# Reshaping a nanobody against a CoA-binding domain-containing protein

Our target is a CoA-binding domain-containing protein.

Target sequence: MQDLINEFISQKRFAIVGATDDPQKYGNEIFKNLRSRGYEVYPVNPRLKELEGSKCYPTLSDIPVKVDVVDIVVPPTVAEEVVKEAKRLGLECIWLQPGAESEAIVSFCQENGMKVVYNVCVMMN

Starting nanobody, numbered sequentially along the chain: QVQLVESGGGLVQAGGSLRLSCAASGSISSIAIMGWYRQAPGKERELVAAIISATGSTYYADSVKGRFTISRDNAKNTVYLQMNSLKPEDTAVYYCAAALGEDFTLYWGQGTQVTVSS

Structure prediction before any mutation:
């Protein structure tokens, strides 16, 4: 796991699925943390057009560049659809924040040749 | 539906120690991460230390590494922040925070004041 973590944090472009302007949500803290560390951050949230000066995208497919890491901060039922979309887009690096994972999602990633980090907080690395 | 209650703050001389406690109650089985933030007057809130419920893995901000230790007592649903070698720069209100896995809501305690005098 640590080798994958090191690989992912060395990348540049992060999509944050579940980024939000709600200060009571973990997705807000993650967005601010990654942006402050100099990553190119692409927030994904179907309810927002903009997040703190950055364009916010309704879906992963609306992002106009190929992101390096998909960081997922949504419940497993939503995360399952996100990883299916990531596969369709050829996005191979999946980071499931603590609580976003399920056995089904991890198995899906592994069975489809997608690298998956789970039970690890991006802000703690 | 999670309540967090901090205790253990106070006034201490530089070089001293304090131990903060945060007791969690309510719907605690869904807590994925617990941690400590601090906010000094005129500054942004910063994450100081965190612990992941599932793995026990810990994080520390660079400014506190080697001086602060976060730990959890699973039986009491309580996290602790042992703060050693305190500096005046550690003066802040310290907030316990918990992130739920089910909806990613952050719950905050009321905060406890830590004041480090020279």
């Amino acid at each position: 796991m640590q080798d994958l973590i090191n690989e992912f944090i060395s990348q540049k472009r992060f999509a944050i699925v579940g980024a939000t302007d709600d200060p009571q949500k973990y997705g807000n803290e993650i967005f601010k943390n990654l942006r402050s560390r100099g990553y190119e951050v692409y927030p994904v949230n179907p309810r927002l057009k903009e997040l703190e000066g950055s364009k916010c995208y309704p879906t992963l497919s609306d992002i106009p560049v190929k992101v390096d890491v998909v960081d997922i901060v949504v419940p497993p039922t939503v995360a399952e659809e996100v990883v299916k979309e990531a596969k369709r887009l050829g996005l191979e690096c999946i980071w499931l924040q603590p609580g976003a994972e399920s056995e089904a999602i991890v198995s899906f990633c592994q069975e489809n040749g997608m690298k998956v980090v789970y039970n690890v907080c991006v802000m703690m690395n | 539906q999670v309540q967090l209650v901090e205790s253990g703050g106070g006034l201490v001389q530089a070089g001293g120690s304090l131990r903060l406690s945060c007791a969690a109650s309510g719907s605690i089985s869904s807590i994925a991460i617990m941690g400590w933030y601090r906010q000094a007057p005129g500054k942004e809130r910063e994450l100081v230390a965190a612990i992941i419920s599932a793995t026990g893995s810990t994080y520390y901000a660079d400014s506190v590494k080697g001086r602060f230790t976060i730990s959890r007592d699973n039986a009491k649903n309580t996290v602790y922040l042992q703060m050693n070698s305190l500096k005046p720069e550690d003066t802040a209100v310290y907030y316990c925070a918990a992130a739920l896995g089910e909806d990613f809501t952050l719950y905050w305690g009321q905060g406890t004041q830590v004041t480090v005098s020279s």

Every structure and effect we discuss is computed, from comparisons of predicted interfaces, rather than measured.

## 1. S57R

We begin with S57R, which ranks about the same as our first reference, the starting nanobody. Ser57, in the binder's CDR2 loop, only grazes target Met124. The longer arginine reaches out to hydrogen-bond with target Gln2 and Asn125, but perhaps such bonds offer little that water could not. We keep the serine.

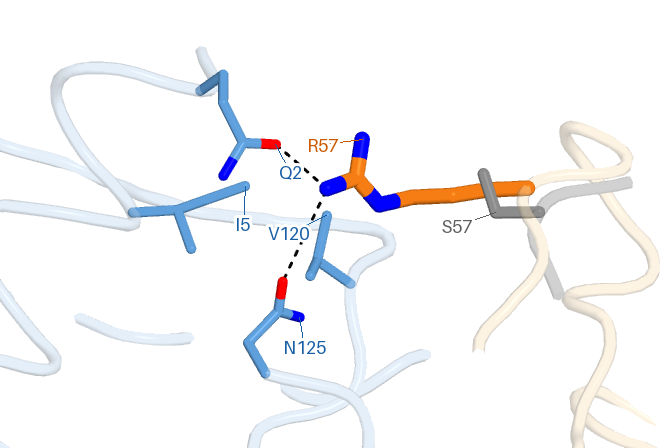
S57R near target Gln2, Val120 and Asn125, with the old side chain gray, the new one orange and target residues blue. These views use one predicted model apiece and draw its polar contacts as dashes; a bond that most other predictions lack is treated as absent in the text.

## 2. A99V

With A99V, the modelled interface improves greatly. Alanine and valine both rest against Tyr26, in a target helix, but valine gives this CDR3 position more nonpolar surface, probably making a snugger fit against the ring. In CDR2, Ile52 also gains contact with target Pro98, and Thr55 with target Asn119. This variant becomes the reference.

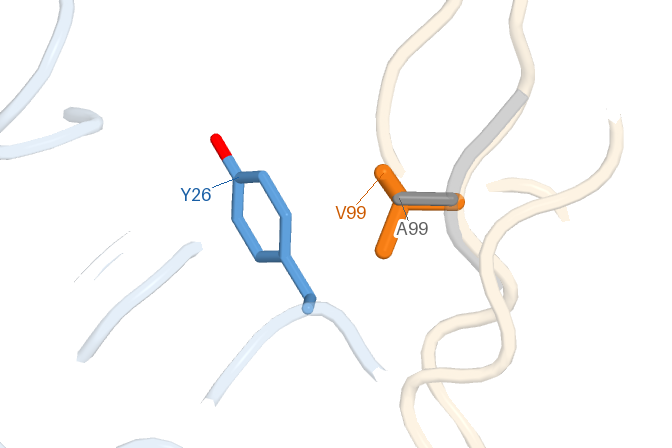
A99V beside target Tyr26.

## 3. F104I

F104I ranks far worse. Phe104, in CDR3, forms a backbone-to-backbone hydrogen bond with target Tyr26 and nestles among Tyr26, Val73, Val74, Pro75, Gly99 and Ala100. The isoleucine variant cannot be placed reliably on the target, so we have no new contacts to interpret. Evidently being hydrophobic is not enough here, and we set the mutation aside.

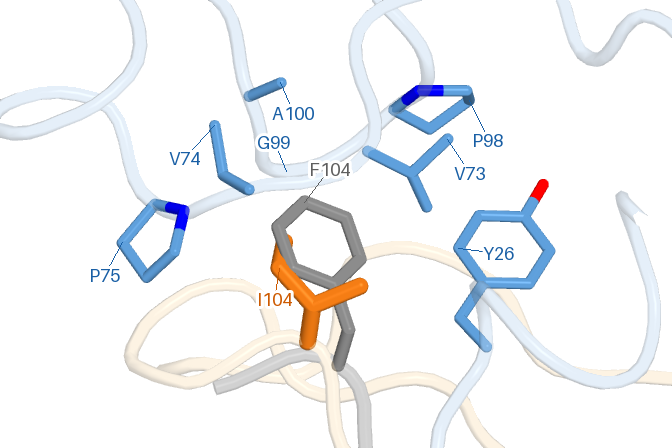
F104I with target Tyr26, Val73, Val74, Pro75 and Gly99.

## 4. F104V

F104V, too, scores far below the reference. Valine keeps the backbone bond and touches target Tyr26, Val73, Val74 and Gly99, but misses Pro75 and Ala100. Next door, binder Asp103 loses its hydrogen bond to target Lys25, and the CDR2 contacts gained with Val99 disappear. Valine and isoleucine both branch at the beta carbon, right beside the backbone, and that shape may sit awkwardly here. Phe104 stays.

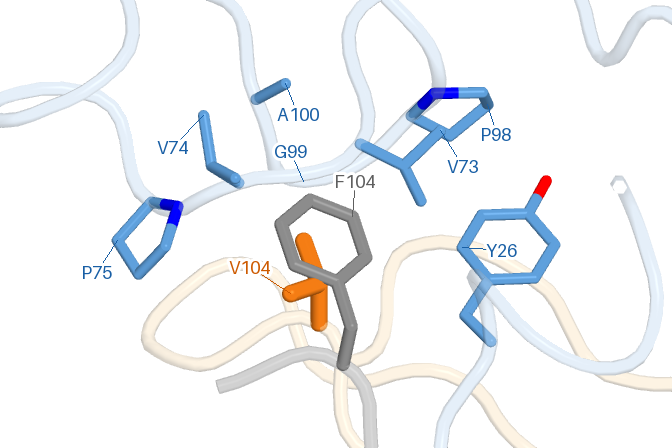
F104V among target Tyr26, Val73, Val74, Pro75 and Ala100.

## 5. Y59L

The Y59L variant is expected to be a weaker binder. Tyr59, in CDR2, lies against Met124 in a target loop. Leucine keeps that contact and adds target Cys121, while binder Ile33 loses its own contact with Cys121. Methionine sulfur interacts well with aromatic rings, so the missing ring is a plausible cost. We retain Tyr59.

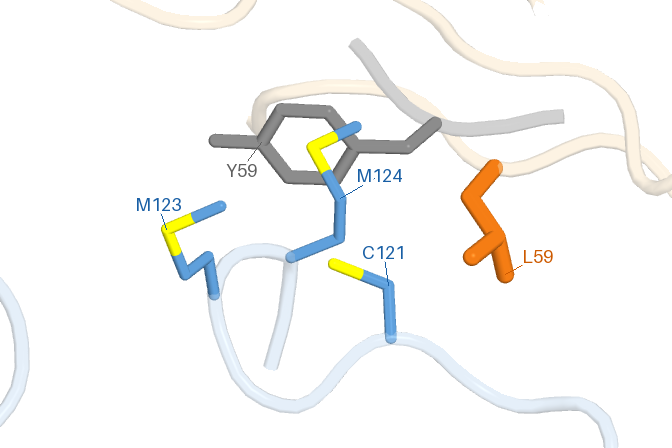
Y59L near target Cys121, Met123 and Met124.

## 6. I33L + G101A

Together, I33L + G101A are predicted to be tolerated, with no clear gain. Ile33, in CDR1, touches target Tyr26, Pro98 and Cys121, whereas leucine keeps only Tyr26. In CDR3, Gly101 skims target Gly99, and alanine merely brushes Gly99 and Pro75. We cannot tell whether both mutations are neutral or one offsets the other, and neither is carried forward.

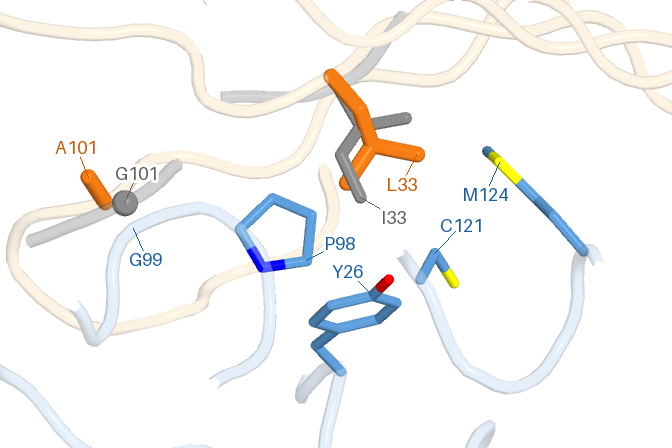
I33L + G101A with target Tyr26, Pro98, Gly99 and Cys121.

## 7. T55N

T55N leaves the ranking essentially unchanged. Thr55 leans on Asn119 in a target loop, and the new asparagine hydrogen-bonds to that residue's backbone instead. Trading packing for a polar bond appears to be an even exchange at this spot, so the reference stands.

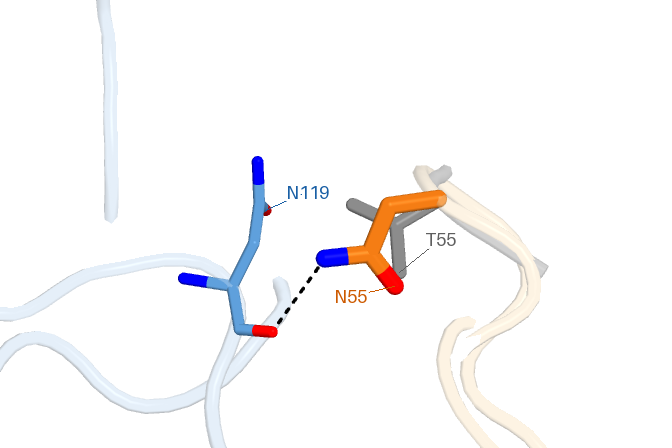
T55N beside target Asn119.

## 8. Y59F + F104Y

The pair Y59F + F104Y scores level with the reference. Phe59 still covers target Met124 without the hydroxyl. Tyr104 keeps the backbone bond to Tyr26 and its packing with Tyr26, Val73 and Val74, but exchanges its other packing partners for target Gln97 and Pro98. It also hydrogen-bonds to the backbone of target Gln97, Pro98 and Ala100. Both rings seem to be accommodated, though we cannot separate their effects. We adopt neither.

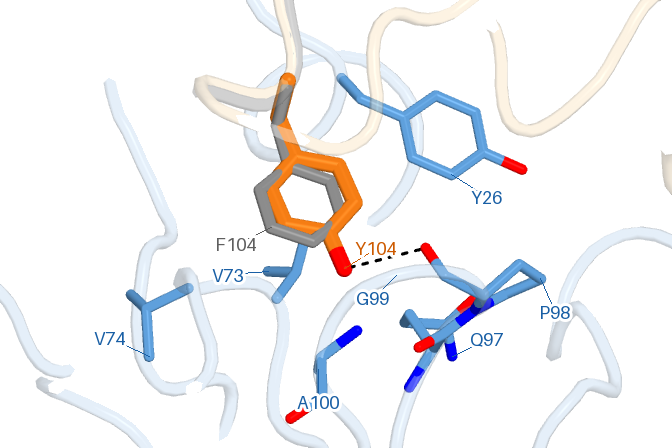
F104Y among target Tyr26, Val73, Val74, Gln97, Pro98 and Ala100.

## 9. I52S + A54Y

With I52S + A54Y, the modelled interface deteriorates. Ile52 spans target Pro98 and Met124, while the small, polar serine scarcely reaches Met124. Tyr54 presses on target Asn119, which alanine only grazed, but Thr55 loses its contact there. Binder Ala32 and Ile33 also come away from Pro98. Lost nonpolar packing is a likely explanation, although either mutation could be responsible. Both are dropped.

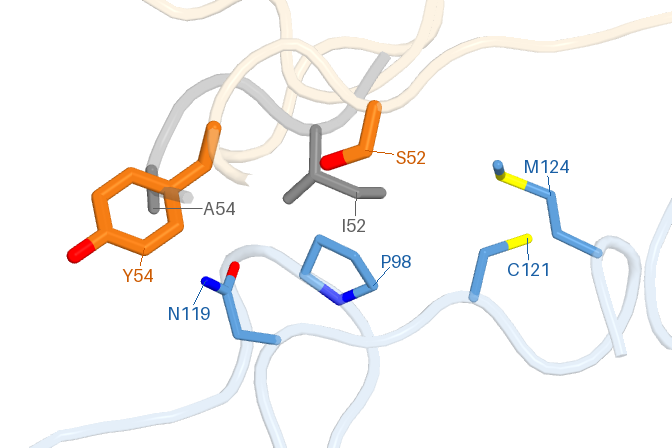
I52S + A54Y near target Pro98, Asn119, Cys121 and Met124.

## 10. F104L

F104L is predicted to be advantageous. Leucine preserves the backbone bond and sits among target Tyr26, Val73, Val74 and Gly99, giving up Pro75 and Ala100. Around it, binder Tyr37 gains a hydrogen bond to target Glu29, Trp108 meets Glu29 and Leu106 meets target Lys25, while Thr105 loses its bond to Lys25 and Ile52 leaves Pro98.

Notice that leucine has the same partners valine had, so those partners alone cannot explain the outcome. Leucine branches one carbon farther out, and may fill the pocket without crowding the backbone. This is our new reference, carrying Val99 and Leu104.

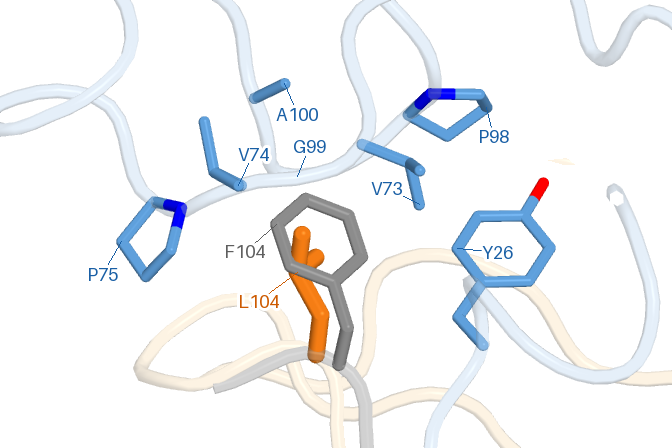
F104L among target Tyr26, Val73, Val74, Pro75 and Gly99.

## 11. Y59V

Y59V is predicted to be severely damaging. Valine still touches target Met124, and framework Leu47 now joins it, but Ile52 loses Met124, Ile33 loses Cys121 and Tyr37 loses its bond to Glu29. A short side chain probably cannot replace the broad face of a ring, and the surrounding contacts shift as well. We keep the tyrosine.

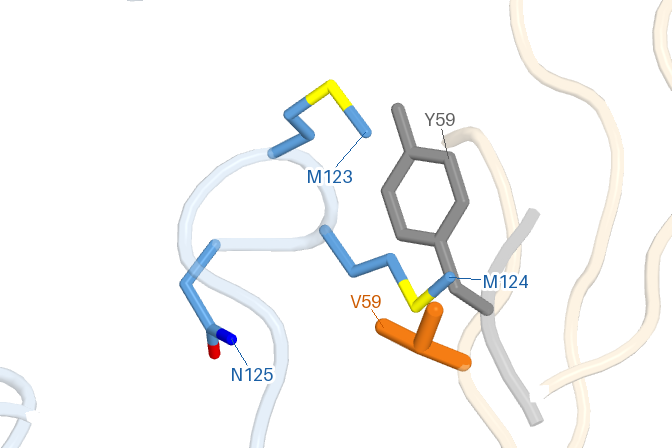
Y59V near target Met123, Met124 and Asn125.

## 12. L104D

The L104D variant is expected to be a much weaker binder. The backbone bond to target Tyr26 survives, but leucine's packing with Tyr26, Val73, Val74 and Gly99 vanishes, and Trp108 leaves Glu29. Aspartate branches where leucine does, yet it brings a charge into a largely nonpolar pocket, where shedding water is likely to be costly. Leu104 remains.

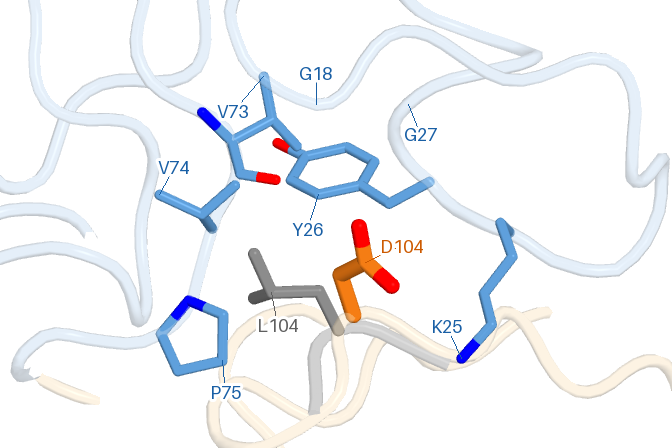
L104D with target Lys25, Tyr26, Val73, Val74 and Pro75.

## 13. Y59I

Y59I scores far below the reference. Like tyrosine, isoleucine contacts target Met124, but binder Tyr37 and Trp108 both lose their interactions with Glu29. Leucine, valine and isoleucine have now each fallen short here, which suggests that the flat ring matters beyond simple hydrophobicity. The reference is unchanged.

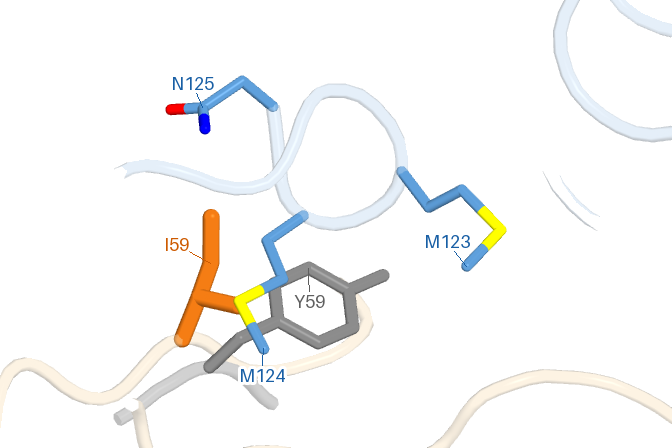
Y59I near target Met123, Met124 and Asn125.

## 14. I33L + E102P

The combination I33L + E102P ranks better. In the current reference, Ile33 touches target Cys121 and Met124; leucine turns to Tyr26 instead, and binder Ile52 loses contact with target Val120. In CDR3, Glu102 only skims target Pro75, and proline lightly brushes Pro75 and Pro76.

Proline removes a charge and restricts the backbone, which could steady the loop leading to Leu104. But we saw I33L before only with a different partner and on a different reference, so we cannot assign the credit. Both mutations enter the reference.

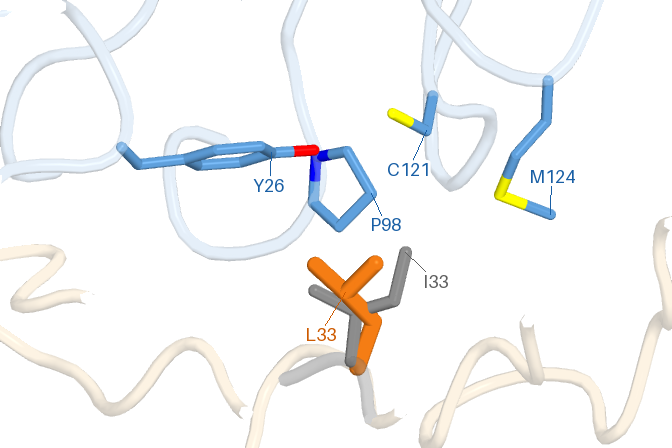
I33L with target Tyr26, Pro98, Cys121 and Met124.

## 15. S57R

On this updated reference, S57R makes no appreciable difference to the ranking. Serine grazes target Met124, and arginine now just reaches Gln2, without the hydrogen bonds we saw earlier. The outcome is the same with or without them, suggesting that this position contributes little. Ser57 stays.

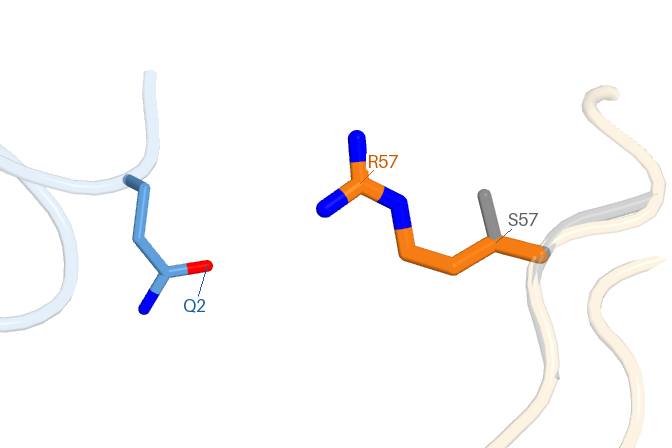
S57R near target Gln2.

## 16. L33E + P102L

The modelled interface deteriorates sharply with L33E + P102L. Glu33 replaces leucine's packing against target Tyr26 with a hydrogen bond. Leu102 remains peripheral, like proline, brushing target Pro75 and Pro76 and now Gly99, while binder Tyr59 gains contact with target Val120. The cost could come from a charge in nonpolar surroundings, from a looser CDR3, or from both. We discard the pair.

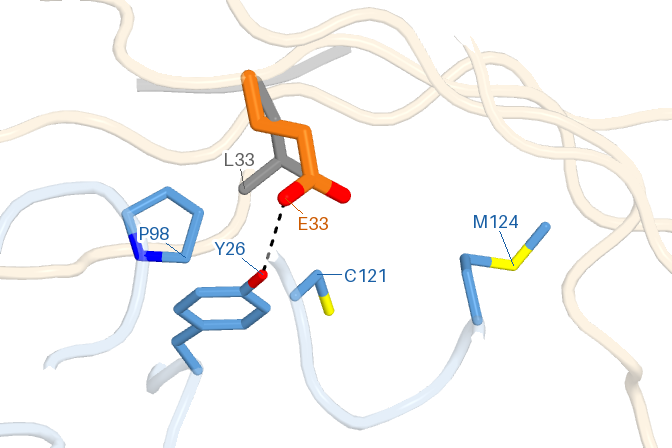
L33E with target Tyr26, Pro98, Cys121 and Met124.

## 17. Y59W

Y59W is predicted to be tolerated, ranking alongside the reference. Tryptophan lies against target Met124 as tyrosine does and adds a hydrogen bond to its backbone, while binder Tyr37 gains packing with Glu29. This fits a preference for an aromatic face here, with no evident reward for the extra bond. We stay with Tyr59.

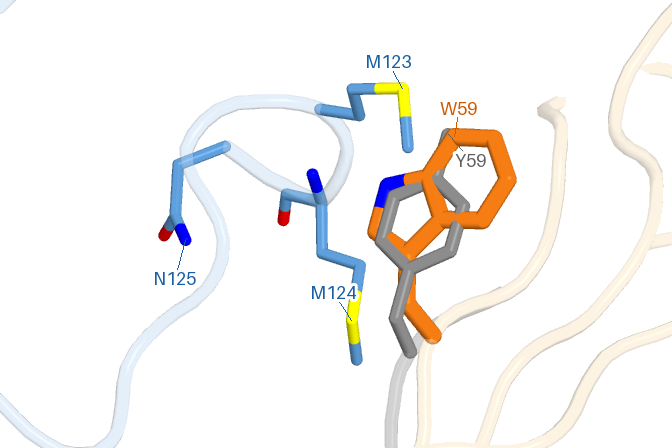
Y59W near target Met123, Met124 and Asn125.

## 18. L104D

L104D, now in the presence of Leu33 and Pro102, ranks far worse. Again, aspartate keeps the backbone bond to target Tyr26 but loses leucine's packing with Tyr26, Val73, Val74 and Gly99. This time no other contacts are lost, which strengthens our inference that the pocket itself disfavors the charged side chain. We keep Leu104.

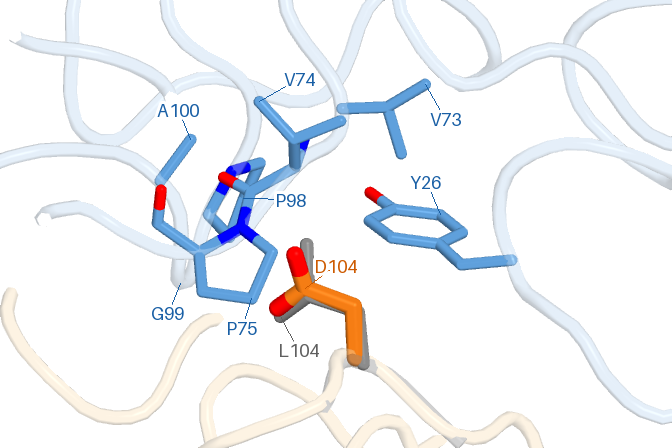
L104D among target Tyr26, Val73, Val74, Pro75 and Gly99.

## What this target wants from a binder

Our best design is variant 14, carrying I33L + A99V + E102P + F104L. It ranks far better than the starting nanobody, and its interface is predicted with confidence.

Final sequence: QVQLVESGGGLVQAGGSLRLSCAASGSISSIALMGWYRQAPGKERELVAAIISATGSTYYADSVKGRFTISRDNAKNTVYLQMNSLKPEDTAVYYCAAVLGPDLTLYWGQGTQVTVSS

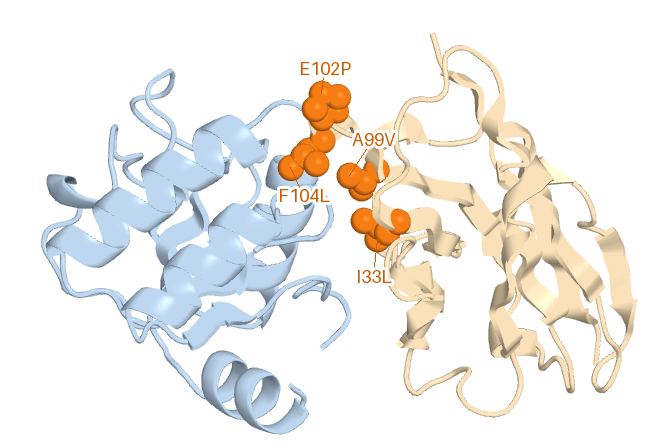
The whole final complex, with the target pale blue, the binder pale orange and side chains that differ from the start as orange spheres.

So what do the predictions favor? First, nonpolar packing around target Tyr26, supplied by binder Leu33, Val99 and Leu104. Valine is much preferred to alanine at 99. At 104, leucine suits the pocket by target Val73, Val74 and Gly99 best, and aromatic rings are workable, while beta-branched residues and aspartate are to be avoided. CDR3 is also held by hydrogen bonds involving the backbone, from Asp103, Leu104 and Leu106 to target Lys25, Tyr26 and Gln24, respectively. Nearby, framework Arg45 forms a salt bridge with target Glu29.

Second, the predictions favor covering target Met124 and Pro98 with binder Ala32, Ala50, Ile52 and an aromatic residue at 59. Tyrosine and tryptophan both serve at 59, whereas leucine and especially valine or isoleucine fall short. Keeping Ile52, and pairing Leu33 with Pro102, looks prudent, though that evidence comes only from double mutations.

Finally, new hydrogen bonds at binder positions 55, 57 and 59 bring no clear gain. In these models, the target chiefly rewards well-shaped nonpolar side chains against Tyr26, its neighboring pocket and Met124.